# Interface mutations in an antibody Fv designed against a Desulfovibrio monooxygenase

The starting design was an antibody Fv whose heavy chain (HC) and light chain (LC) sat against a helix and adjoining loop of the antibiotic biosynthesis monooxygenase from Desulfovibrio. All structures were modeled, and every binding effect is a prediction rather than a measurement.

Target: MTSHVRVTAVLIALPGKSDAVKAAIETVVPHTRKEEGCIQYDPHRCTTDSNKFLFFEEWVSQDHLDAHLHQPHLLAFREKVSGLLAHAPEVLVWKPL

Starting design: VH: QVQLVQSGAEVKKPGASVKVSCKASGYTFTDYVISWVRQAPGQGLEWMGVIDDEGITSYAQKLQGRVTMTTDTSTSTAYMELRSLRSDDTAVYYCARWLDKGEKVWGQGTTVTVSS VL: DIQMTQSPSSLSASVGDRVTITCRASEDVIIFLSWYQQKPGKAPKLLIYAADYLQTGVPSRFSGSGSGTDFTLTISSLQPEDFATYYCQQLLYMPTFGQGTKLEIK

Modelled complex:
Amino acid sequence: MTSHVRVTAVLIALPGKSDAVKAAIETVVPHTRKEEGCIQYDPHRCTTDSNKFLFFEEWVSQDHLDAHLHQPHLLAFREKVSGLLAHAPEVLVWKPL
Amino acid sequence: QVQLVQSGAEVKKPGASVKVSCKASGYTFTDYVISWVRQAPGQGLEWMGVIDDEGITSYAQKLQGRVTMTTDTSTSTAYMELRSLRSDDTAVYYCARWLDKGEKVWGQGTTVTVSS
Amino acid sequence: DIQMTQSPSSLSASVGDRVTITCRASEDVIIFLSWYQQKPGKAPKLLIYAADYLQTGVPSRFSGSGSGTDFTLTISSLQPEDFATYYCQQLLYMPTFGQGTKLEIK
Repeated sequence: MTSHVRVTAVLIALPGKSDAVKAAIETVVPHTRKEEGCIQYDPHRCTTDSNKFLFFEEWVSQDHLDAHLHQPHLLAFREKVSGLLAHAPEVLVWKPL
Repeated sequence: QVQLVQSGAEVKKPGASVKVSCKASGYTFTDYVISWVRQAPGQGLEWMGVIDDEGITSYAQKLQGRVTMTTDTSTSTAYMELRSLRSDDTAVYYCARWLDKGEKVWGQGTTVTVSS
Repeated sequence: DIQMTQSPSSLSASVGDRVTITCRASEDVIIFLSWYQQKPGKAPKLLIYAADYLQTGVPSRFSGSGSGTDFTLTISSLQPEDFATYYCQQLLYMPTFGQGTKLEIK
């Protein structure tokens, strides 16, 4: 599908808070994977910096990504982790080459 | 219908501590994120922090070291304790929770007055 | 910290007027911005979340728009019960509120 939306999100935890961020991620992932249009929602932890996390995401369309961004489970997740991060998350949208 | 009911008003002296409770009723106290927000007289809203159902906390940087948030699942109650009180901690303290379908429910507020 | 600056700080308007209130973030907050209404002596009430989604039970005369750093709350036809202070809040990082906009109805 040439219209799929691909997203990366990078979260960097404050020192001493990375296990709390990991736990929050583990809670939100099952809810997100049940959403209509979620093709991929995969969190990762950096092997050389345990405070750094990366989501690989793929959604059927922009409308599906927009619906995801309005989900209560995502809003609660964002409020929970927002005080555990060293700075604002980096979120980028990608086109395949 | 979910309600959050907070403990009553408190008058404290500088240097004391205050512990405000927030009891949930009308819904199960699971899978929650409880946030705390305060508002000084005539001022805007200030986010203080959150606690989740696993006990994970996140605090506003300016309050780190003076605030502790806890929960008691058996009584469906969240607590916020603020220590080493100062006169500029005089405020109305609110708890709030996200519900399913994007609704956010607030407690009625607890007035804490810090005066000598 | 992400600073949220609201404009105007206060305004007066008549019943039936179209009112706009703006909120500017010091950094890109994507769409993670909420609008709250607060009446004197009451807890805040969520009106709009994720920039443009209306909370259940909020009248359709309220709408939100924007993304990134610039956001707008609009009341299309002001009613007497809309007298309140309005706050924006970002939820991207270390949630912060705007300073508030007091709306007075003539």

Numbering is sequential along each chain, with no antibody numbering scheme. HC S35, W47 and W98 hydrogen-bonded to target E79, while HC D52 formed a salt bridge with target K80. LC CDR1 and CDR2 lay against target L69 and H70, and LC CDR3 followed the target loop toward P89. Each round mutated the incumbent, the best design up to that point.

## Round 1. LC L92→F

The Fv with LC L92→F was predicted to be a stronger binder than the starting design. In CDR3, leucine had reached only target P89. Phenylalanine also lay against R78 and A88 and hydrogen-bonded to R78 through its backbone. The broader ring probably covered this patch more fully, offsetting the loss of a salt bridge between HC K104 and target E79. The mutation was kept.

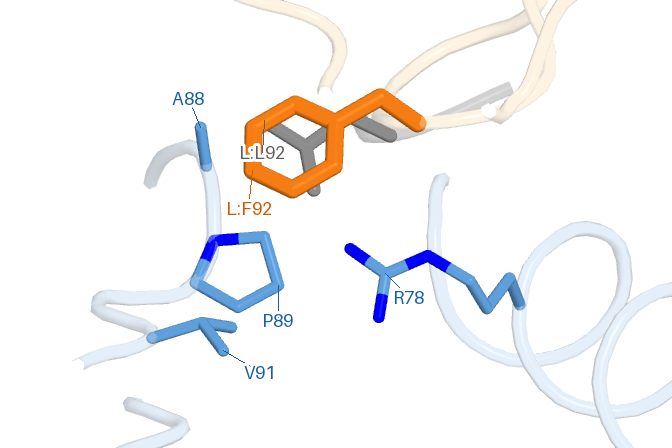
LC L92→F beside target R78, A88, P89 and V91, with the old side chain gray, the new one orange and target residues blue. The close-ups each come from a single predicted structure, whose polar contacts are dashed; the text goes by what most predictions agree on, which may be fewer bonds.

## Round 2. HC Y59→P + LC A50→T

With HC Y59→P + LC A50→T, the predicted hold on the target tightened. LC T50, in CDR2, retained alanine's backbone hydrogen bond to target H70, added a second bond to it and reached L75, as suits a side chain bearing both a hydroxyl and a methyl. HC position 59 only grazed target G83 before and after, although nearby HC Q61 gained a hydrogen bond to the target L85 backbone. Their contributions could not be separated, and both mutations were carried forward.

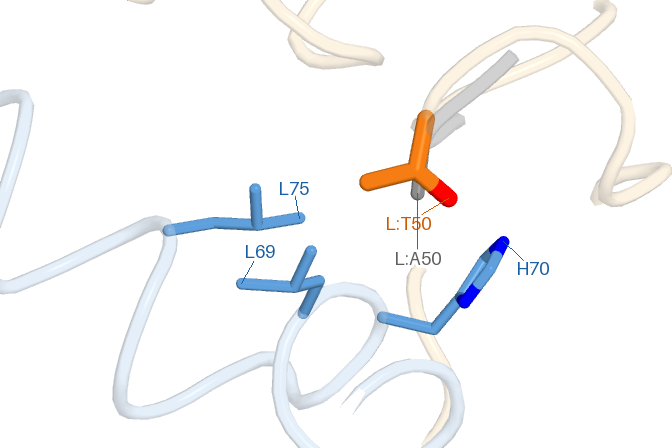
LC A50→T with target L69, H70 and L75.

## Round 3. HC S58→T + LC L91→F + LC Y93→A

Predicted binding under HC S58→T + LC L91→F + LC Y93→A was severely impaired. LC Y93 had stretched along the target loop, hydrogen-bonding to the backbone of L85 and A86, whereas alanine touched only A88. LC F91 lost contact with target E79, and HC T58 lost serine's bond to the target G83 backbone. Removing the tyrosine was a plausible cause, though not an isolated one.

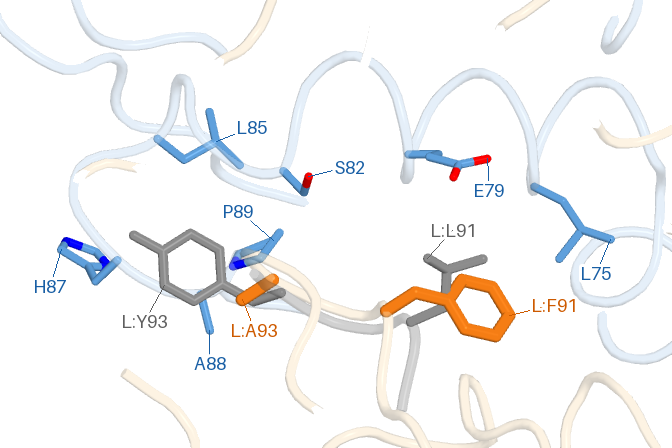
LC Y93→A and LC L91→F with target L75, E79, S82, L85 and H87 through P89.

## Round 4. HC T57→A + LC L91→D

The HC T57→A + LC L91→D variant was expected to bind about as well as the incumbent. HC position 57 remained marginal to target L84. LC D91 gave up leucine's packing with target L75 and E79 and only brushed L75 and R78, suggesting that this packing was dispensable. Neither mutation was adopted in this round.

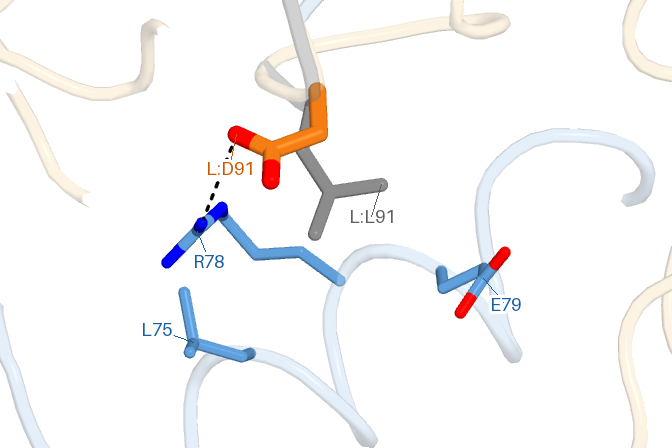
LC L91→D with target L75, R78 and E79.

## Round 5. HC S58→T + LC Y53→N

The Fv with HC S58→T + LC Y53→N was predicted to be a far weaker binder than the incumbent. HC S58 had bonded to the backbone of target K80 and G83, and LC Y53 had rested against target H70. The variant could not be placed reliably on the target, so no new contacts were available to explain the result.

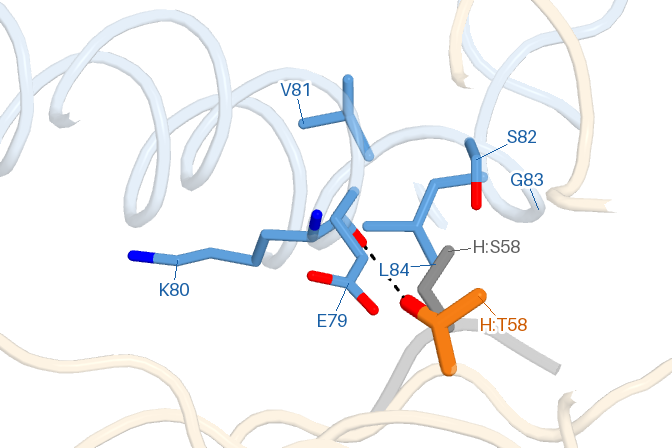
HC S58→T with target E79 through L84.

## Round 6. HC V50→I + LC F32→Y

HC V50→I + LC F32→Y greatly loosened the predicted hold. LC F32, in CDR1, had nestled among target L69, L74, L75 and R78, but tyrosine kept only R78. A hydroxyl may have been poorly accommodated among the leucines. HC I50 also lost valine's contact with target E79, so either mutation could have been responsible.

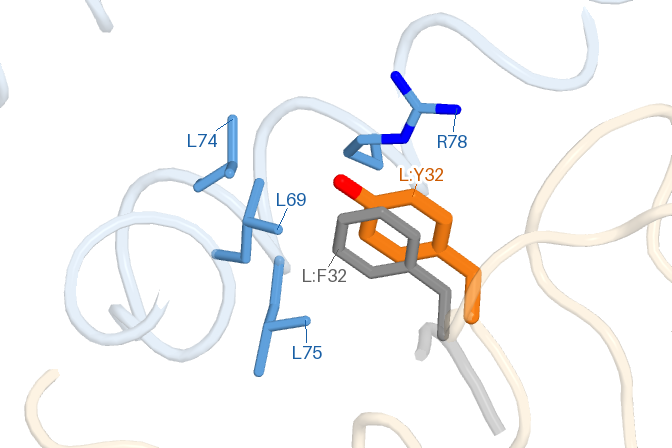
LC F32→Y with target L69, L74, L75 and R78.

## Round 7. HC D52→N + HC T57→A + LC I31→R

Under HC D52→N + HC T57→A + LC I31→R, computed binding was sharply impaired. Neutral HC N52 still touched target K80 but could not form the salt bridge. LC R31 exchanged isoleucine's packing against target L69 and H70 for glancing contact with D66 and L69. These losses were likelier causes than HC A57, which had no stable contact here and had been tolerated in round 4.

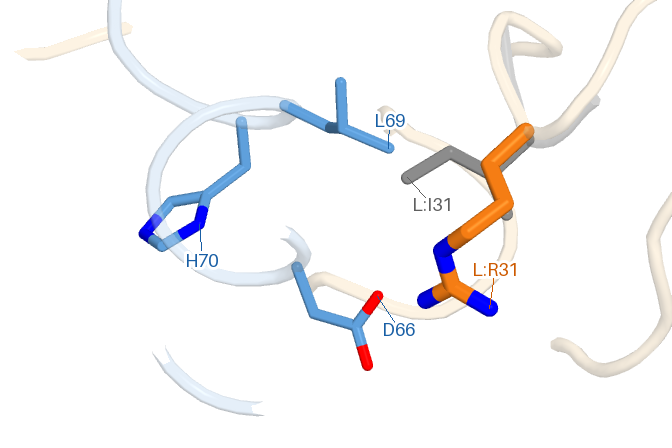
LC I31→R with target D66, L69 and H70.

## Round 8. HC D31→S

The HC D31→S variant was predicted to match the incumbent in binding. The CDR1 aspartate had hydrogen-bonded to target H31, which serine scarcely reached. That bond apparently contributed little, and the incumbent was retained.

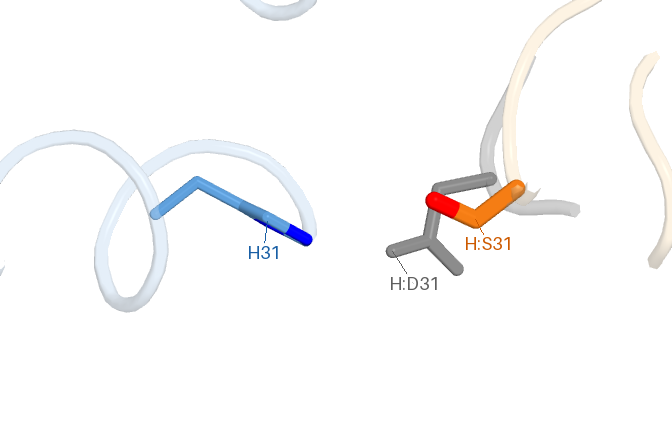
HC D31→S with target H31.

## Round 9. HC P59→S + LC L91→Q + LC F92→E

The Fv with HC P59→S + LC L91→Q + LC F92→E was a comparable binder to the incumbent in the model. LC E92 lost the ring's contact with target P89 but kept A88 and formed a salt bridge with R78, so charge pairing may have compensated for lost packing. LC Q91 and HC S59 only skimmed the target. None was carried forward.

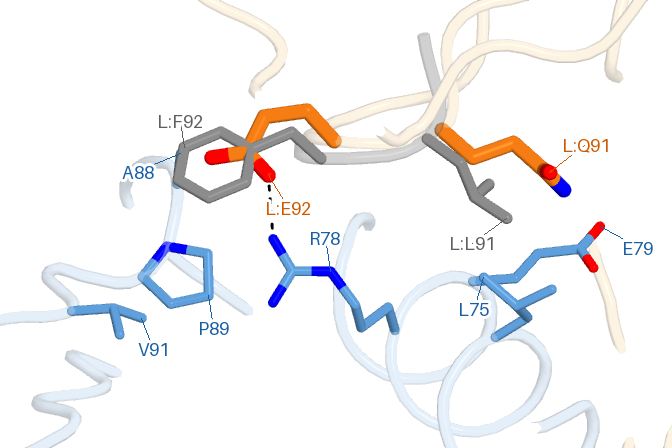
LC F92→E and LC L91→Q with target L75, R78, E79, A88, P89 and V91.

## Round 10. HC T57→A + HC S58→G + LC L91→D

HC T57→A + HC S58→G + LC L91→D tightened the predicted hold. HC G58 surrendered serine's hydrogen bonds and, like HC A57, made only light contact. LC D91, however, now formed a salt bridge and a backbone hydrogen bond with target R78, while HC Y32 gained contact with target L75 and HC W47 shifted from target E79 to S82.

This variant differed from that of round 4 only by the glycine, which therefore accounted for the gain in this background. Removing the side chain may have let the Fv settle differently, bringing the aspartate to the arginine. All three mutations entered the incumbent.

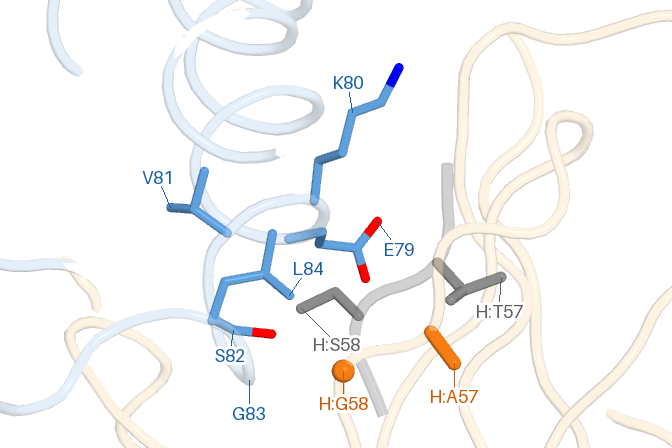
HC S58→G and HC T57→A with target E79 through L84.

## Round 11. HC G58→S + LC F92→L

Predicted binding under the reversions HC G58→S + LC F92→L was strongly impaired. LC L92 kept target A88 and P89 but lost V91. HC S58 pressed against target G83 and L84, and the new HC Y32 and W47 contacts disappeared. The result agreed with rounds 1 and 10 without apportioning the loss.

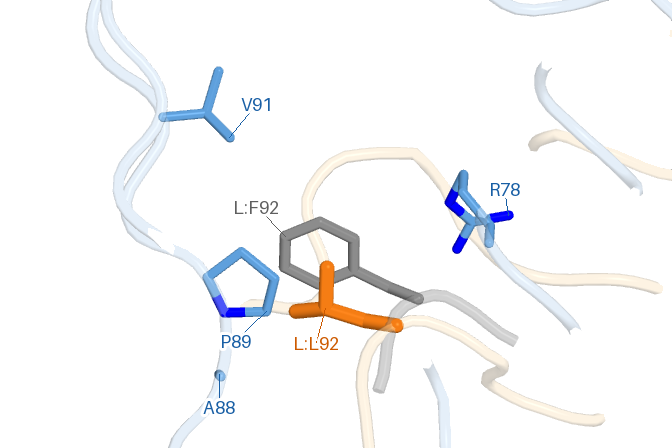
LC F92→L with target R78, A88, P89 and V91.

## Round 12. LC D91→N + LC Y93→K

The LC D91→N + LC Y93→K variant was expected to bind far less tightly than the incumbent. No dependable bound structure emerged. The mutations removed both the charge paired with target R78 and the ring lying along target L85 through P89, and either loss could have mattered.

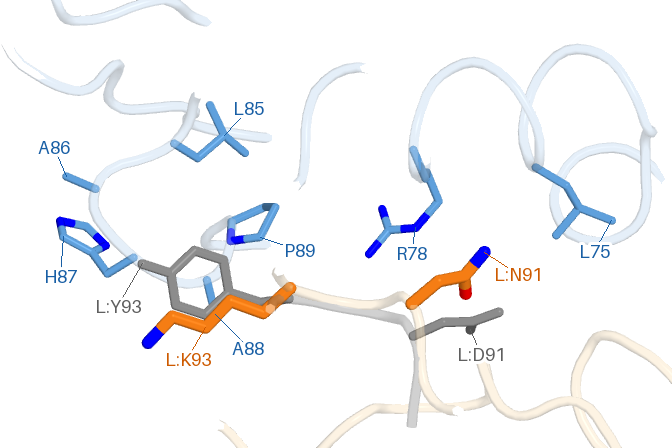
LC Y93→K and LC D91→N with target L75, R78 and L85 through P89.

## Round 13. HC Y32→F + HC P59→Y + LC F92→R

The Fv with HC Y32→F + HC P59→Y + LC F92→R was a much weaker predicted binder than the incumbent. LC R92 replaced packing against target A88, P89 and V91 with a hydrogen bond to the P89 backbone, and placed a positive charge in the vicinity of target R78. HC F32 lost tyrosine's contacts with target L75 and A76, while HC position 59 stayed peripheral. No single cause was isolated.

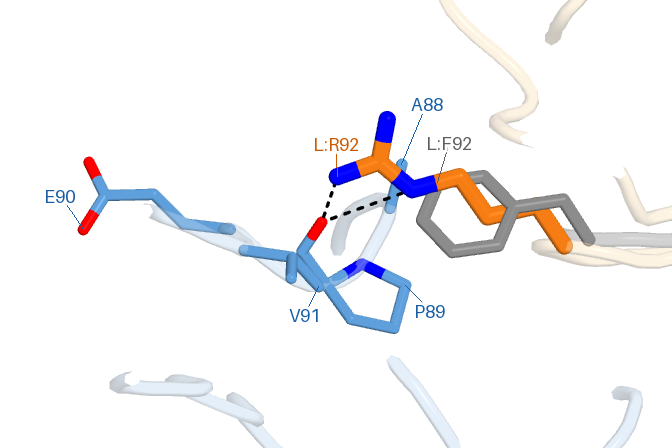
LC F92→R with target A88 through V91.

## Round 14. HC D31→Y + LC I31→L + LC P95→I

With HC D31→Y + LC I31→L + LC P95→I, the modeled hold became much looser. HC Y31 gained contact with target T27 and H31, and LC I95 with target E79 and S82. However, LC L31 lost isoleucine's fit against target L69 and H70, and HC Y32 left target L75 and A76. The added bulk may have displaced more useful contacts.

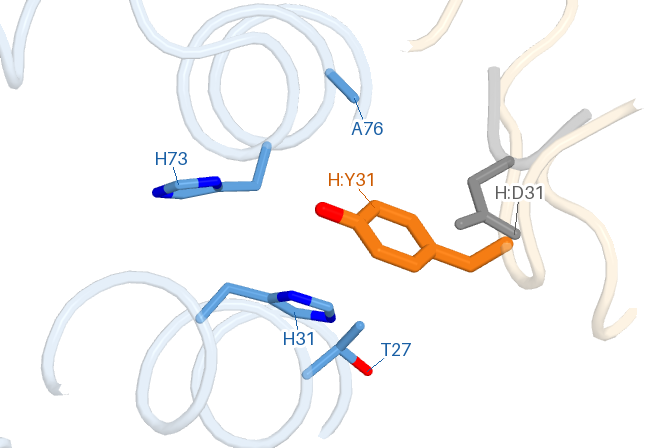
HC D31→Y with target T27, H31, H73 and A76.

## Round 15. HC G58→Y

Computed binding under HC G58→Y was severely impaired. Tyrosine lay against target L84, which glycine had only grazed, but HC I56 lost that residue, HC W47 lost target S82 and HC Y32 lost target L75. Together with the serine and threonine variants, this single mutation suggested that a side chain here hindered the seating of the HC.

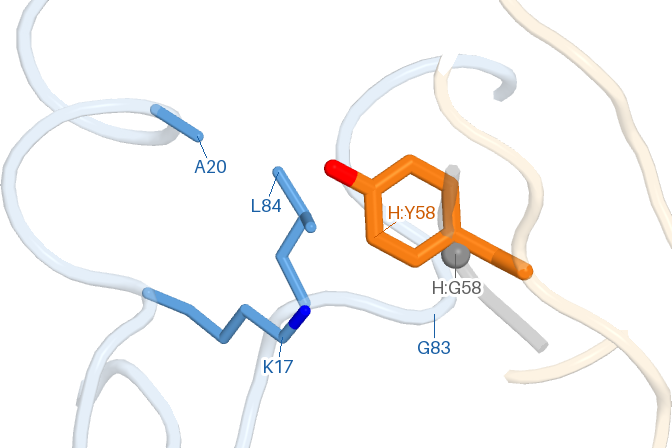
HC G58→Y with target K17, A20, G83 and L84.

## Round 16. LC Y53→R + LC Y93→F

The LC Y53→R + LC Y93→F variant was predicted to bind less tightly than the incumbent. LC F93 preserved the packing along the target loop but lost the hydrogen bonds to the backbone of L85, A86 and H87, pointing to a role for the hydroxyl. LC R53 gained a bond to target H70 while LC T50 lost its backbone bond there, so this site may also have contributed.

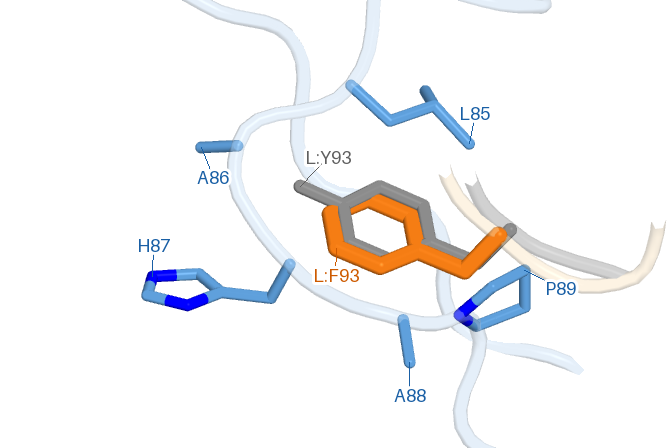
LC Y93→F with target L85 through P89.

## Final design and target preferences

The best design was that of round 10, carrying HC T57→A + HC S58→G + HC Y59→P + LC A50→T + LC L91→D + LC L92→F. Its interface was modeled with confidence, and its predicted binding far exceeded that of the starting design.

Final design: VH: QVQLVQSGAEVKKPGASVKVSCKASGYTFTDYVISWVRQAPGQGLEWMGVIDDEGIAGPAQKLQGRVTMTTDTSTSTAYMELRSLRSDDTAVYYCARWLDKGEKVWGQGTTVTVSS VL: DIQMTQSPSSLSASVGDRVTITCRASEDVIIFLSWYQQKPGKAPKLLIYTADYLQTGVPSRFSGSGSGTDFTLTISSLQPEDFATYYCQQDFYMPTFGQGTKLEIK

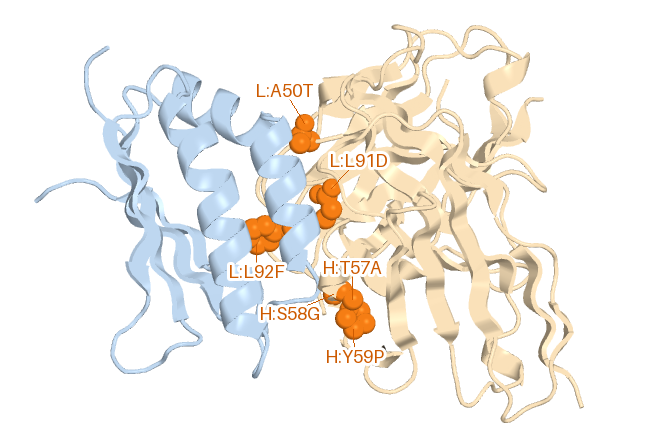
The final complex, with the target pale blue, the Fv pale orange and side chains differing from the start as orange spheres.

The predictions favored an interface carried largely by LC CDR3: aspartate at 91 to pair with target R78, phenylalanine at 92 over target A88, P89 and V91, and tyrosine at 93 to cover the target loop and bond to its backbone. Around target L69 and H70, they favored nonpolar LC I31 and F32 alongside LC T50 and Y53, although these positions were only varied in combination. On the HC, they favored glycine at 58, with Y32 against target L75 and A76 and S35 bonded to target E79.

The clearest thing to avoid was bulk at HC 58. The predictions also disfavored combinations that replaced LC Y93 or I31, added a hydroxyl to LC F32 or put a positive charge at LC 92.